How does an antibody grip a surface where oily side chains lie among charged and polar ones? This site on a bacterial YCII-related domain-containing protein mixes them across helices and strands, and any polar group buried on binding gives up its contact with water.

Target: MPSHPVYVVTLRFADKSRAPAHMADHNAWLQRGFEEGVFLLSGSLQPNAGGVIIAHGLARAALETRLTEDPFVSHGVVTTDIAEIAAGRTDPRLAFLTA

Starting antibody Fv: VH: EVQLVESGGGLVQPGGSLRLSCAASGFTLKKFIMNWVRQAPGKGLEWVGEIVYDGGTTTTHYAESVKGRFTISRDDSKNSLYLQMNSLKTEDTAVYYCARLGVYSFLYDDDDELKAPWGQGTTVTVSS VL: DIVMTQTPLSLSVTPGQPASISCKSSQSLLLSFGSFALNWVLQKPGQSPQRLIYEASNRDSGVPDRFSGSGSGTDFTLKISRVEAEDVGVYYCMQSLKYITFGQGTKLEIK

Computed backbone of the complex, before any changes:
Amino acid sequence: MPSHPVYVVTLRFADKSRAPAHMADHNAWLQRGFEEGVFLLSGSLQPNAGGVIIAHGLARAALETRLTEDPFVSHGVVTTDIAEIAAGRTDPRLAFLTA
Amino acid sequence: EVQLVESGGGLVQPGGSLRLSCAASGFTLKKFIMNWVRQAPGKGLEWVGEIVYDGGTTTTHYAESVKGRFTISRDDSKNSLYLQMNSLKTEDTAVYYCARLGVYSFLYDDDDELKAPWGQGTTVTVSS
Amino acid sequence: DIVMTQTPLSLSVTPGQPASISCKSSQSLLLSFGSFALNWVLQKPGQSPQRLIYEASNRDSGVPDRFSGSGSGTDFTLKISRVEAEDVGVYYCMQSLKYITFGQGTKLEIK
């Protein structure tokens, strides 16, 4: 089976003032991505500029659709950027990212 | 200088109504999720509800024990928070606090925004 | 609702000795950026509550470094390395992931 690309998704704050109202639903959305195995890592973009998600195991179009369902995206808290990586060399612990 | 001051507590009969006020200074209430929390005599802390503004809409959420009876509102011109309590029951007897809770450090860039102030509390006694 | 369970509910400590309070949540408190929506609140006798720890391990300004928070997921701990007389009061854990839920409280006394 051909493997999907690895994606680095940057979520940059566009309007932080709207974040508190949508925090719980955003966290639930993120949790579902981890439960479904398509999100591998999430973290903060320093200094307090937003977040980063590492994703794998889905097509780019499916990832784009999933991102539109993030309450932070739909309510204008963040904008997103997707860097698509054809995974090459990995540490053995991350070999599952390559075909 | 970030402060919250509650007022409006008192003695009220079951079935009665009372409105609590919370005046904020040193910060703008509308920027934060604001909460009411209560503490019955000799008991622990119990969340009552929240009010939040998302840049377009104000929403409120309530604990099940008060849903339908209590209403939280905010007056932006006075930088004040209110708790309207209707159909009061004896189990609503408590000290009521307003508080700024639930700080998320990644949303805020300065020390004042990271603070979690509580007011001094105002006492509500529901008794016949 | 997210349920918060504290143990013990009461703790009597000799001055200078350590104390430890456990808090368990009914679901993970993990935030999107790798911290936890878990707070520790102290209510000293006759006073309003005050936050000590936010995001599981961050001390608020003015909180002595003998207080430390740790844990992840659903299991969290507040430790006081050397209890002092001024530490008496009721300690609550509080989740802030989805609305607010408090633990039952742990009463700390000096013996």

Every structure and binding effect here is computed rather than measured. HC and LC mark the binder's heavy and light chains; residues with neither label belong to the target. Numbering runs sequentially along each chain.

Problem: HC Tyr104, in CDR-H3, rests against the target's helical Met23. Is HC Y104E worth synthesizing for tighter binding?

Solution: Probably not; predicted binding looks unchanged. Glutamate still touches Met23, perhaps through its hydrocarbon stem. Elsewhere, LC Ser32 loses a hydrogen bond to His26.

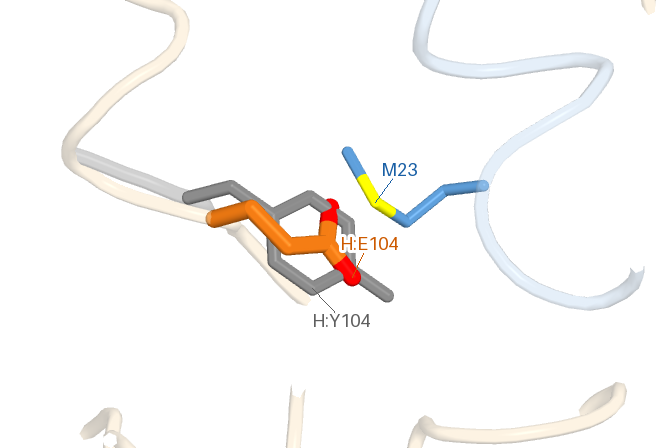
HC Y104E beside Met23, with the old side chain gray, the new one orange and target residues blue. Here and below, any dashes link polar atoms that lie close in one sampled model; the text goes by what most predictions agree on, which may be fewer bonds.

Problem: How does HC Y104F, which removes the hydroxyl from that same tyrosine against Met23, change binding?

Solution: It leaves modelled binding about as is. The Met23 contact survives again, suggesting that it needs neither hydroxyl nor ring.

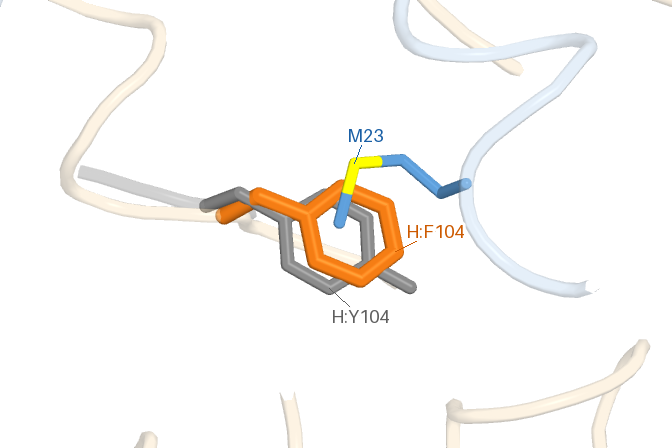
HC Y104F beside Met23.

Problem: LC Ser32, in CDR-L1, touches and hydrogen-bonds to His26, and makes backbone hydrogen bonds with Asn27 and Ser42. Does LC S32G strengthen the binder's hold?

Solution: No, predicted binding stays roughly where it was. Glycine gives up His26 but keeps both backbone bonds, so the serine side chain seems dispensable.

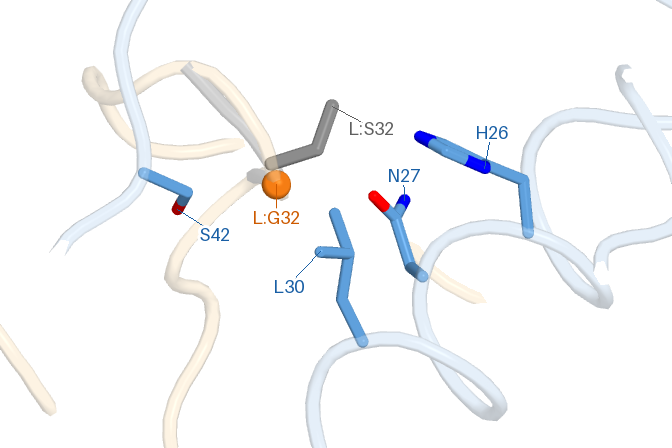
LC S32G with His26, Asn27, Leu30 and Ser42.

Problem: HC Asp54, in CDR-H2, makes a salt bridge and a backbone hydrogen bond with Arg18, and both touches and hydrogen-bonds to His22. Is HC D54Q an upgrade over the running best?

Solution: No, it is a large predicted downgrade, and the complex cannot be modelled reliably. Glutamine is longer and neutral, so it probably forfeits the charge pairing with Arg18.

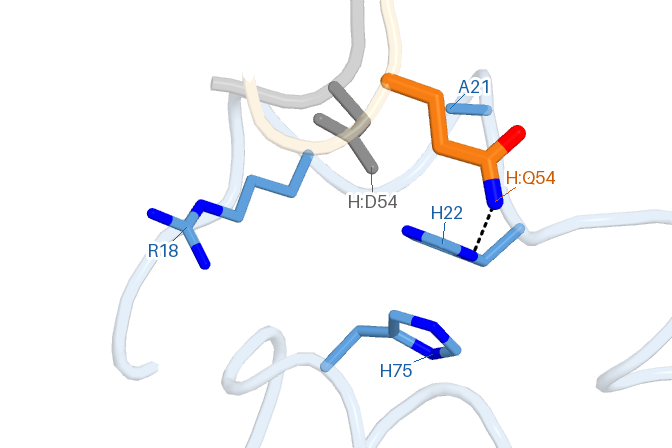
HC D54Q with Arg18, Ala21, His22 and His75.

Problem: LC Leu31, in CDR-L1, only grazes Asn27. Does LC L31I reduce affinity?

Solution: No, computed affinity holds about steady. Isoleucine sits more fully against Asn27, but hydrocarbon against a polar amide presumably earns little.

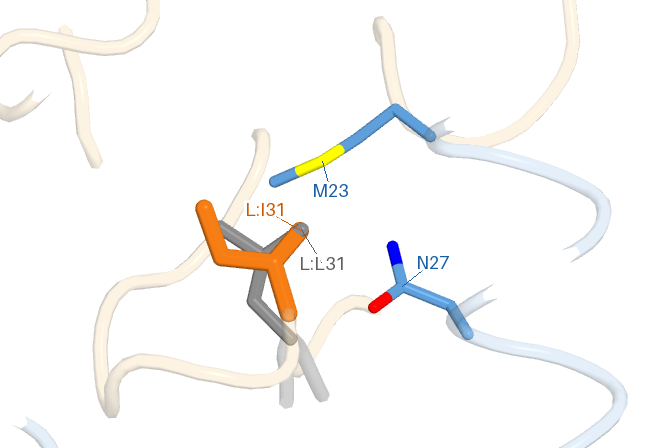
LC L31I with Met23 and Asn27.

Problem: LC Leu97, in CDR-L3, leans on the helical Asn27. Is LC L97N worth making if the goal is tighter binding?

Solution: Yes, likely worth it: predicted binding improves, and this becomes the running best. Asparagine keeps the contact and adds a backbone hydrogen bond with Asn27. Other contacts shift, with LC Tyr99 reaching Ala24 and HC Val52 reaching Pro20, for example. A backbone bond need not depend on the side chain, so the benefit may lie in giving Asn27 a polar neighbour.

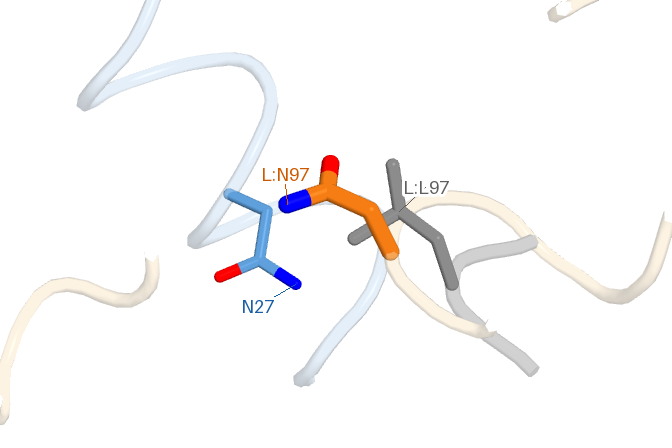
LC L97N beside Asn27.

Problem: LC Gly34, in CDR-L1, lightly brushes the strand residues Gly43 and Ser44. What does LC G34K do to binding?

Solution: It sharply erodes predicted binding, leaving no trustworthy placement of the binder. Lysine may lack room beside the strand, or the loop may need glycine's backbone freedom.

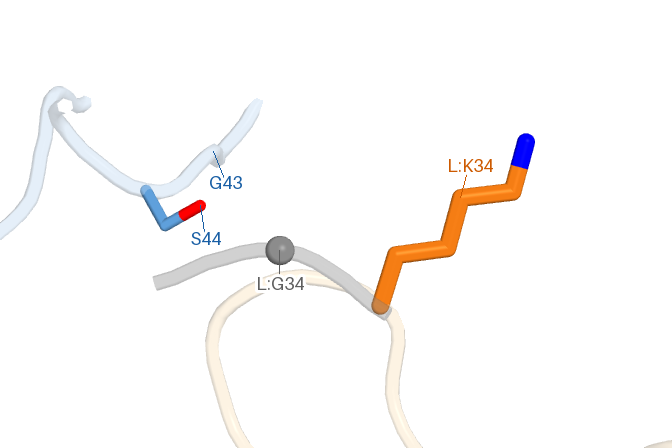
LC G34K with Gly43 and Ser44.

Problem: LC Phe33, in CDR-L1, nestles among Leu11, Phe13, Gly50, Gly51 and Phe72, with a backbone hydrogen bond to Ser44. Does LC F33Y tighten the grip?

Solution: No, modelled binding gets far weaker, and the binder's position becomes uncertain. The added hydroxyl probably finds neither space nor a partner in this largely nonpolar pocket.

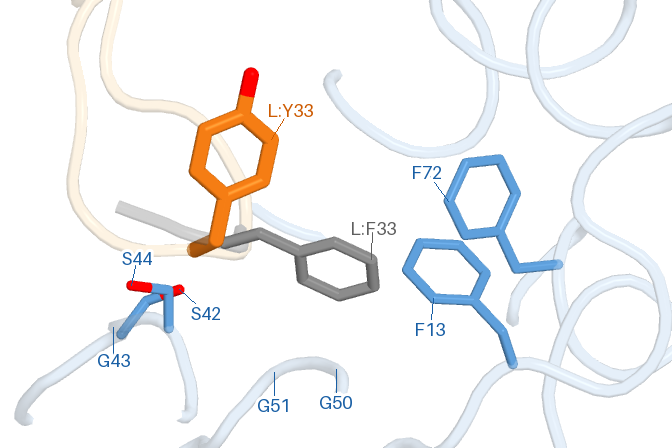
LC F33Y laid onto the earlier design's pose, with target residues including Phe13, Gly50, Gly51 and Phe72.

Problem: LC F33N puts a small amide in place of that pocket-filling ring. Is it an upgrade over the running best?

Solution: No, it is a steep predicted downgrade, again without a dependable structure. Asparagine likely leaves the pocket underfilled and brings polarity among oily neighbours.

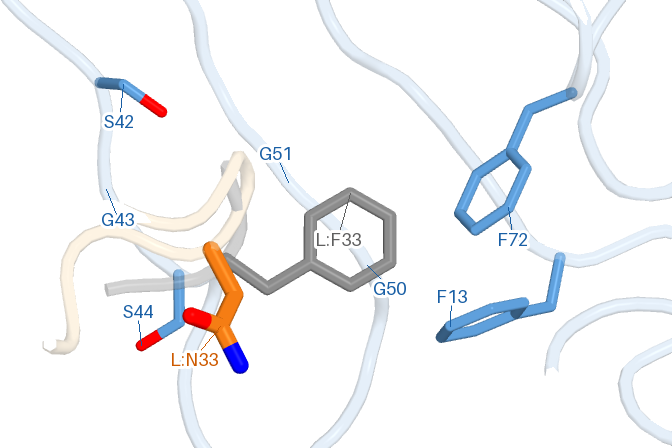
LC F33N laid onto the earlier design's pose, with target residues including Phe13, Ser44, Gly51 and Phe72.

Problem: LC Lys98, in CDR-L3, scarcely reaches Ala24. Does LC K98Y lower affinity?

Solution: No, it raises predicted affinity and joins LC L97N in the running best. Tyrosine lies against Ala24 and Ala28, one helical turn apart. Their small methyl groups plausibly offer a flat shelf that suits a ring better than a flexible, charged chain.

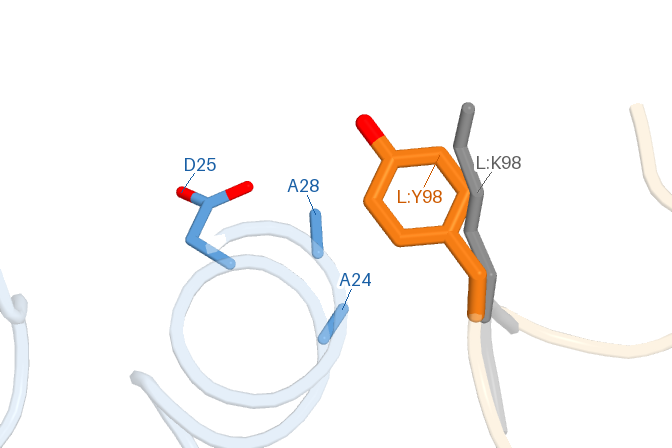
LC K98Y with Ala24, Asp25 and Ala28.

Problem: HC Ile33, in CDR-H1, sits against Pro20. Is HC I33V worth synthesizing for a tighter hold?

Solution: Probably not; computed binding looks much the same. Valine still meets Pro20, so isoleucine's extra carbon apparently adds little.

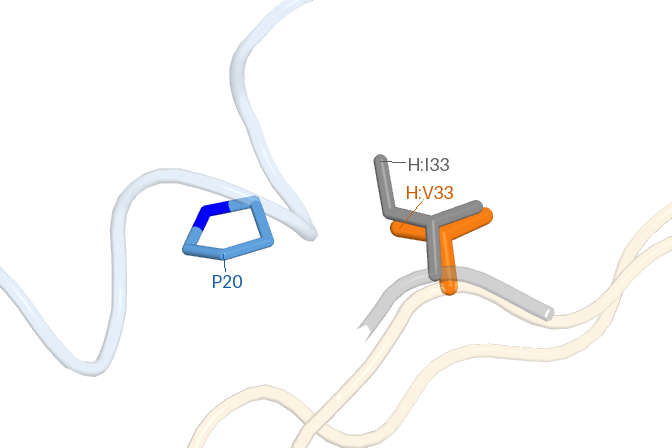
HC I33V beside Pro20.

Problem: LC Ser28, in CDR-L1, makes glancing contact with Gln31. How does LC S28R affect binding?

Solution: Binding is expected to stay about as is. Arginine only skims Gln31 and the target's Phe34, and probably remains mostly in water.

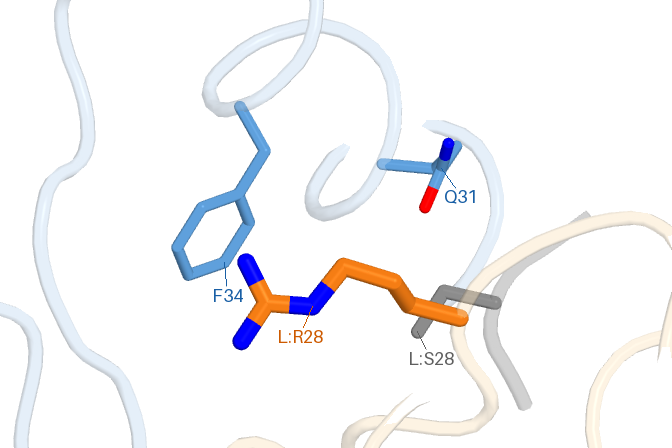
LC S28R with Gln31 and Phe34.

Problem: HC Asp54 still has its salt bridge and backbone bond to Arg18 and its hydrogen bond to His22. Does HC D54W strengthen binding?

Solution: No, predicted binding gets much weaker. Tryptophan spreads over Arg18, Ala21 and His22 but makes none of those polar links. Taken with glutamine, this suggests that a short, negatively charged side chain matters more here than surface covered.

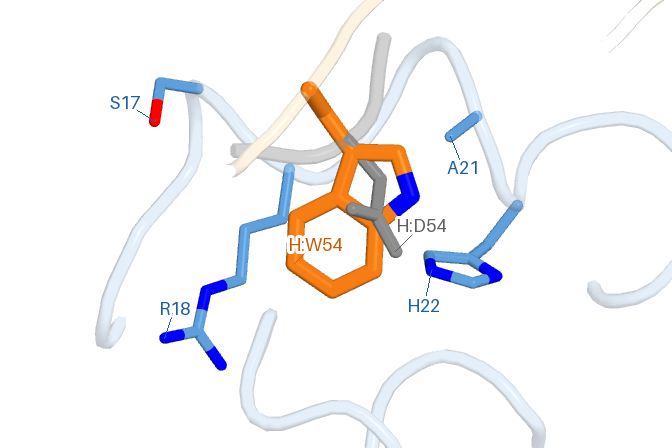
HC D54W with Ser17, Arg18, Ala21 and His22.

Problem: LC Leu30, in CDR-L1, presses against the target's Phe34 and Ser42. Is LC L30N an upgrade over the running best?

Solution: Yes, it is a predicted upgrade, and the running best now carries LC L30N/L97N/K98Y. Asparagine has no lasting contact with the target, so contacts do not explain the gain. A polar residue might let the loop settle more comfortably.

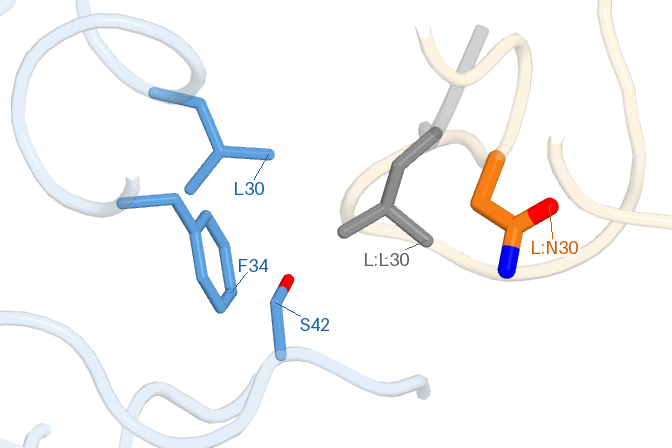
LC L30N with the target's Leu30, Phe34 and Ser42.

Problem: In this running best, LC Phe33 touches Val78 as well as Leu11, Phe13, Gly50, Gly51 and Phe72. Does LC F33Y reduce affinity in this setting?

Solution: Yes, it greatly reduces computed affinity. The binder shifts, and tyrosine finds no stable contact. HC Val52 leaves Pro20, HC Asp54 loses its backbone bond to Arg18, and LC Gln27 parts from Gln31. Apparently the pocket cannot house the hydroxyl, and the disturbance reaches both chains.

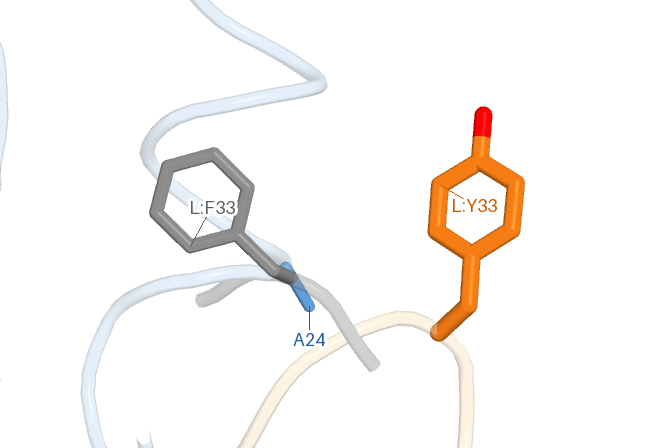
LC F33Y with Ala24, the old binder laid onto the new pose.

Problem: LC Asn97 touches Asn27 and shares a backbone hydrogen bond with it. Is LC N97L, which restores leucine, worth synthesizing?

Solution: No, it is predicted to bind far worse. Leucine keeps both interactions, so the contacts leave the loss unexplained. Both trials at this position favor asparagine, perhaps because an amide better suits the polar surroundings.

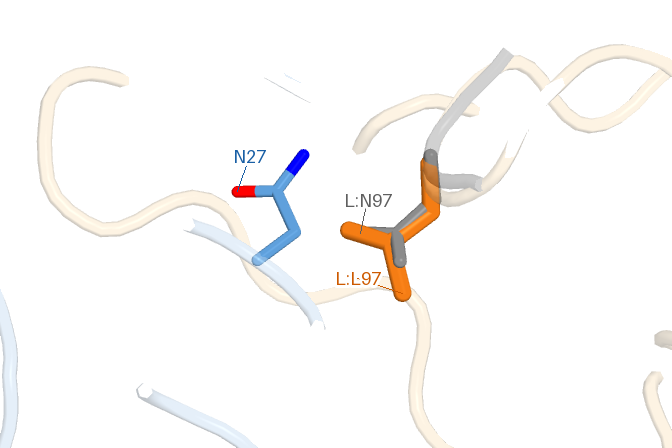
LC N97L beside Asn27.

The best design overall carries LC L30N/L97N/K98Y and is predicted to bind far better than the start, with a confidently modelled interface.

Final design: VH: EVQLVESGGGLVQPGGSLRLSCAASGFTLKKFIMNWVRQAPGKGLEWVGEIVYDGGTTTTHYAESVKGRFTISRDDSKNSLYLQMNSLKTEDTAVYYCARLGVYSFLYDDDDELKAPWGQGTTVTVSS VL: DIVMTQTPLSLSVTPGQPASISCKSSQSLNLSFGSFALNWVLQKPGQSPQRLIYEASNRDSGVPDRFSGSGSGTDFTLKISRVEAEDVGVYYCMQSNYYITFGQGTKLEIK

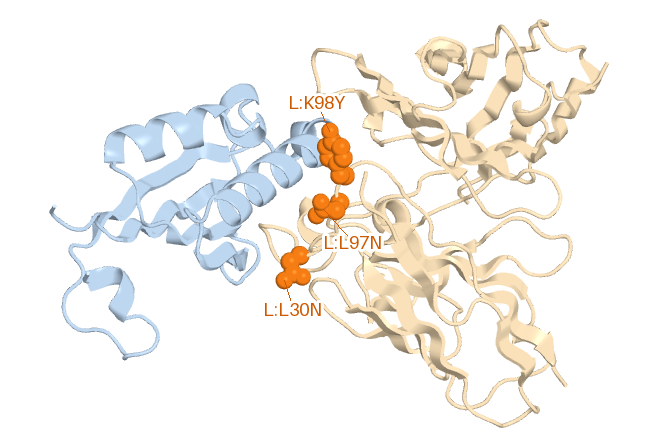
The whole final complex, with the target pale blue, the binder pale orange and side chains that differ from the start as orange spheres.

Against this target, the predictions favor two anchors: a phenylalanine at LC 33 in the nonpolar pocket around Phe13 and Phe72, and an aspartate at HC 54 paired with Arg18 and His22. Along the helix, they favor LC Asn97 beside Asn27 and a tyrosine ring at LC 98 over Ala24 and Ala28. They also prefer asparagine to leucine at LC 30. HC Phe106 and HC Leu107 cover Phe13 and Met23 in the model, though no trial tests them.

The changes tried at HC 33, HC 104, LC 28, LC 31 and LC 32 make little predicted difference. What the predictions disfavor is a hydroxyl or small amide at LC 33, a larger neutral residue at HC 54, leucine at LC 97, and lysine in place of the compact LC Gly34.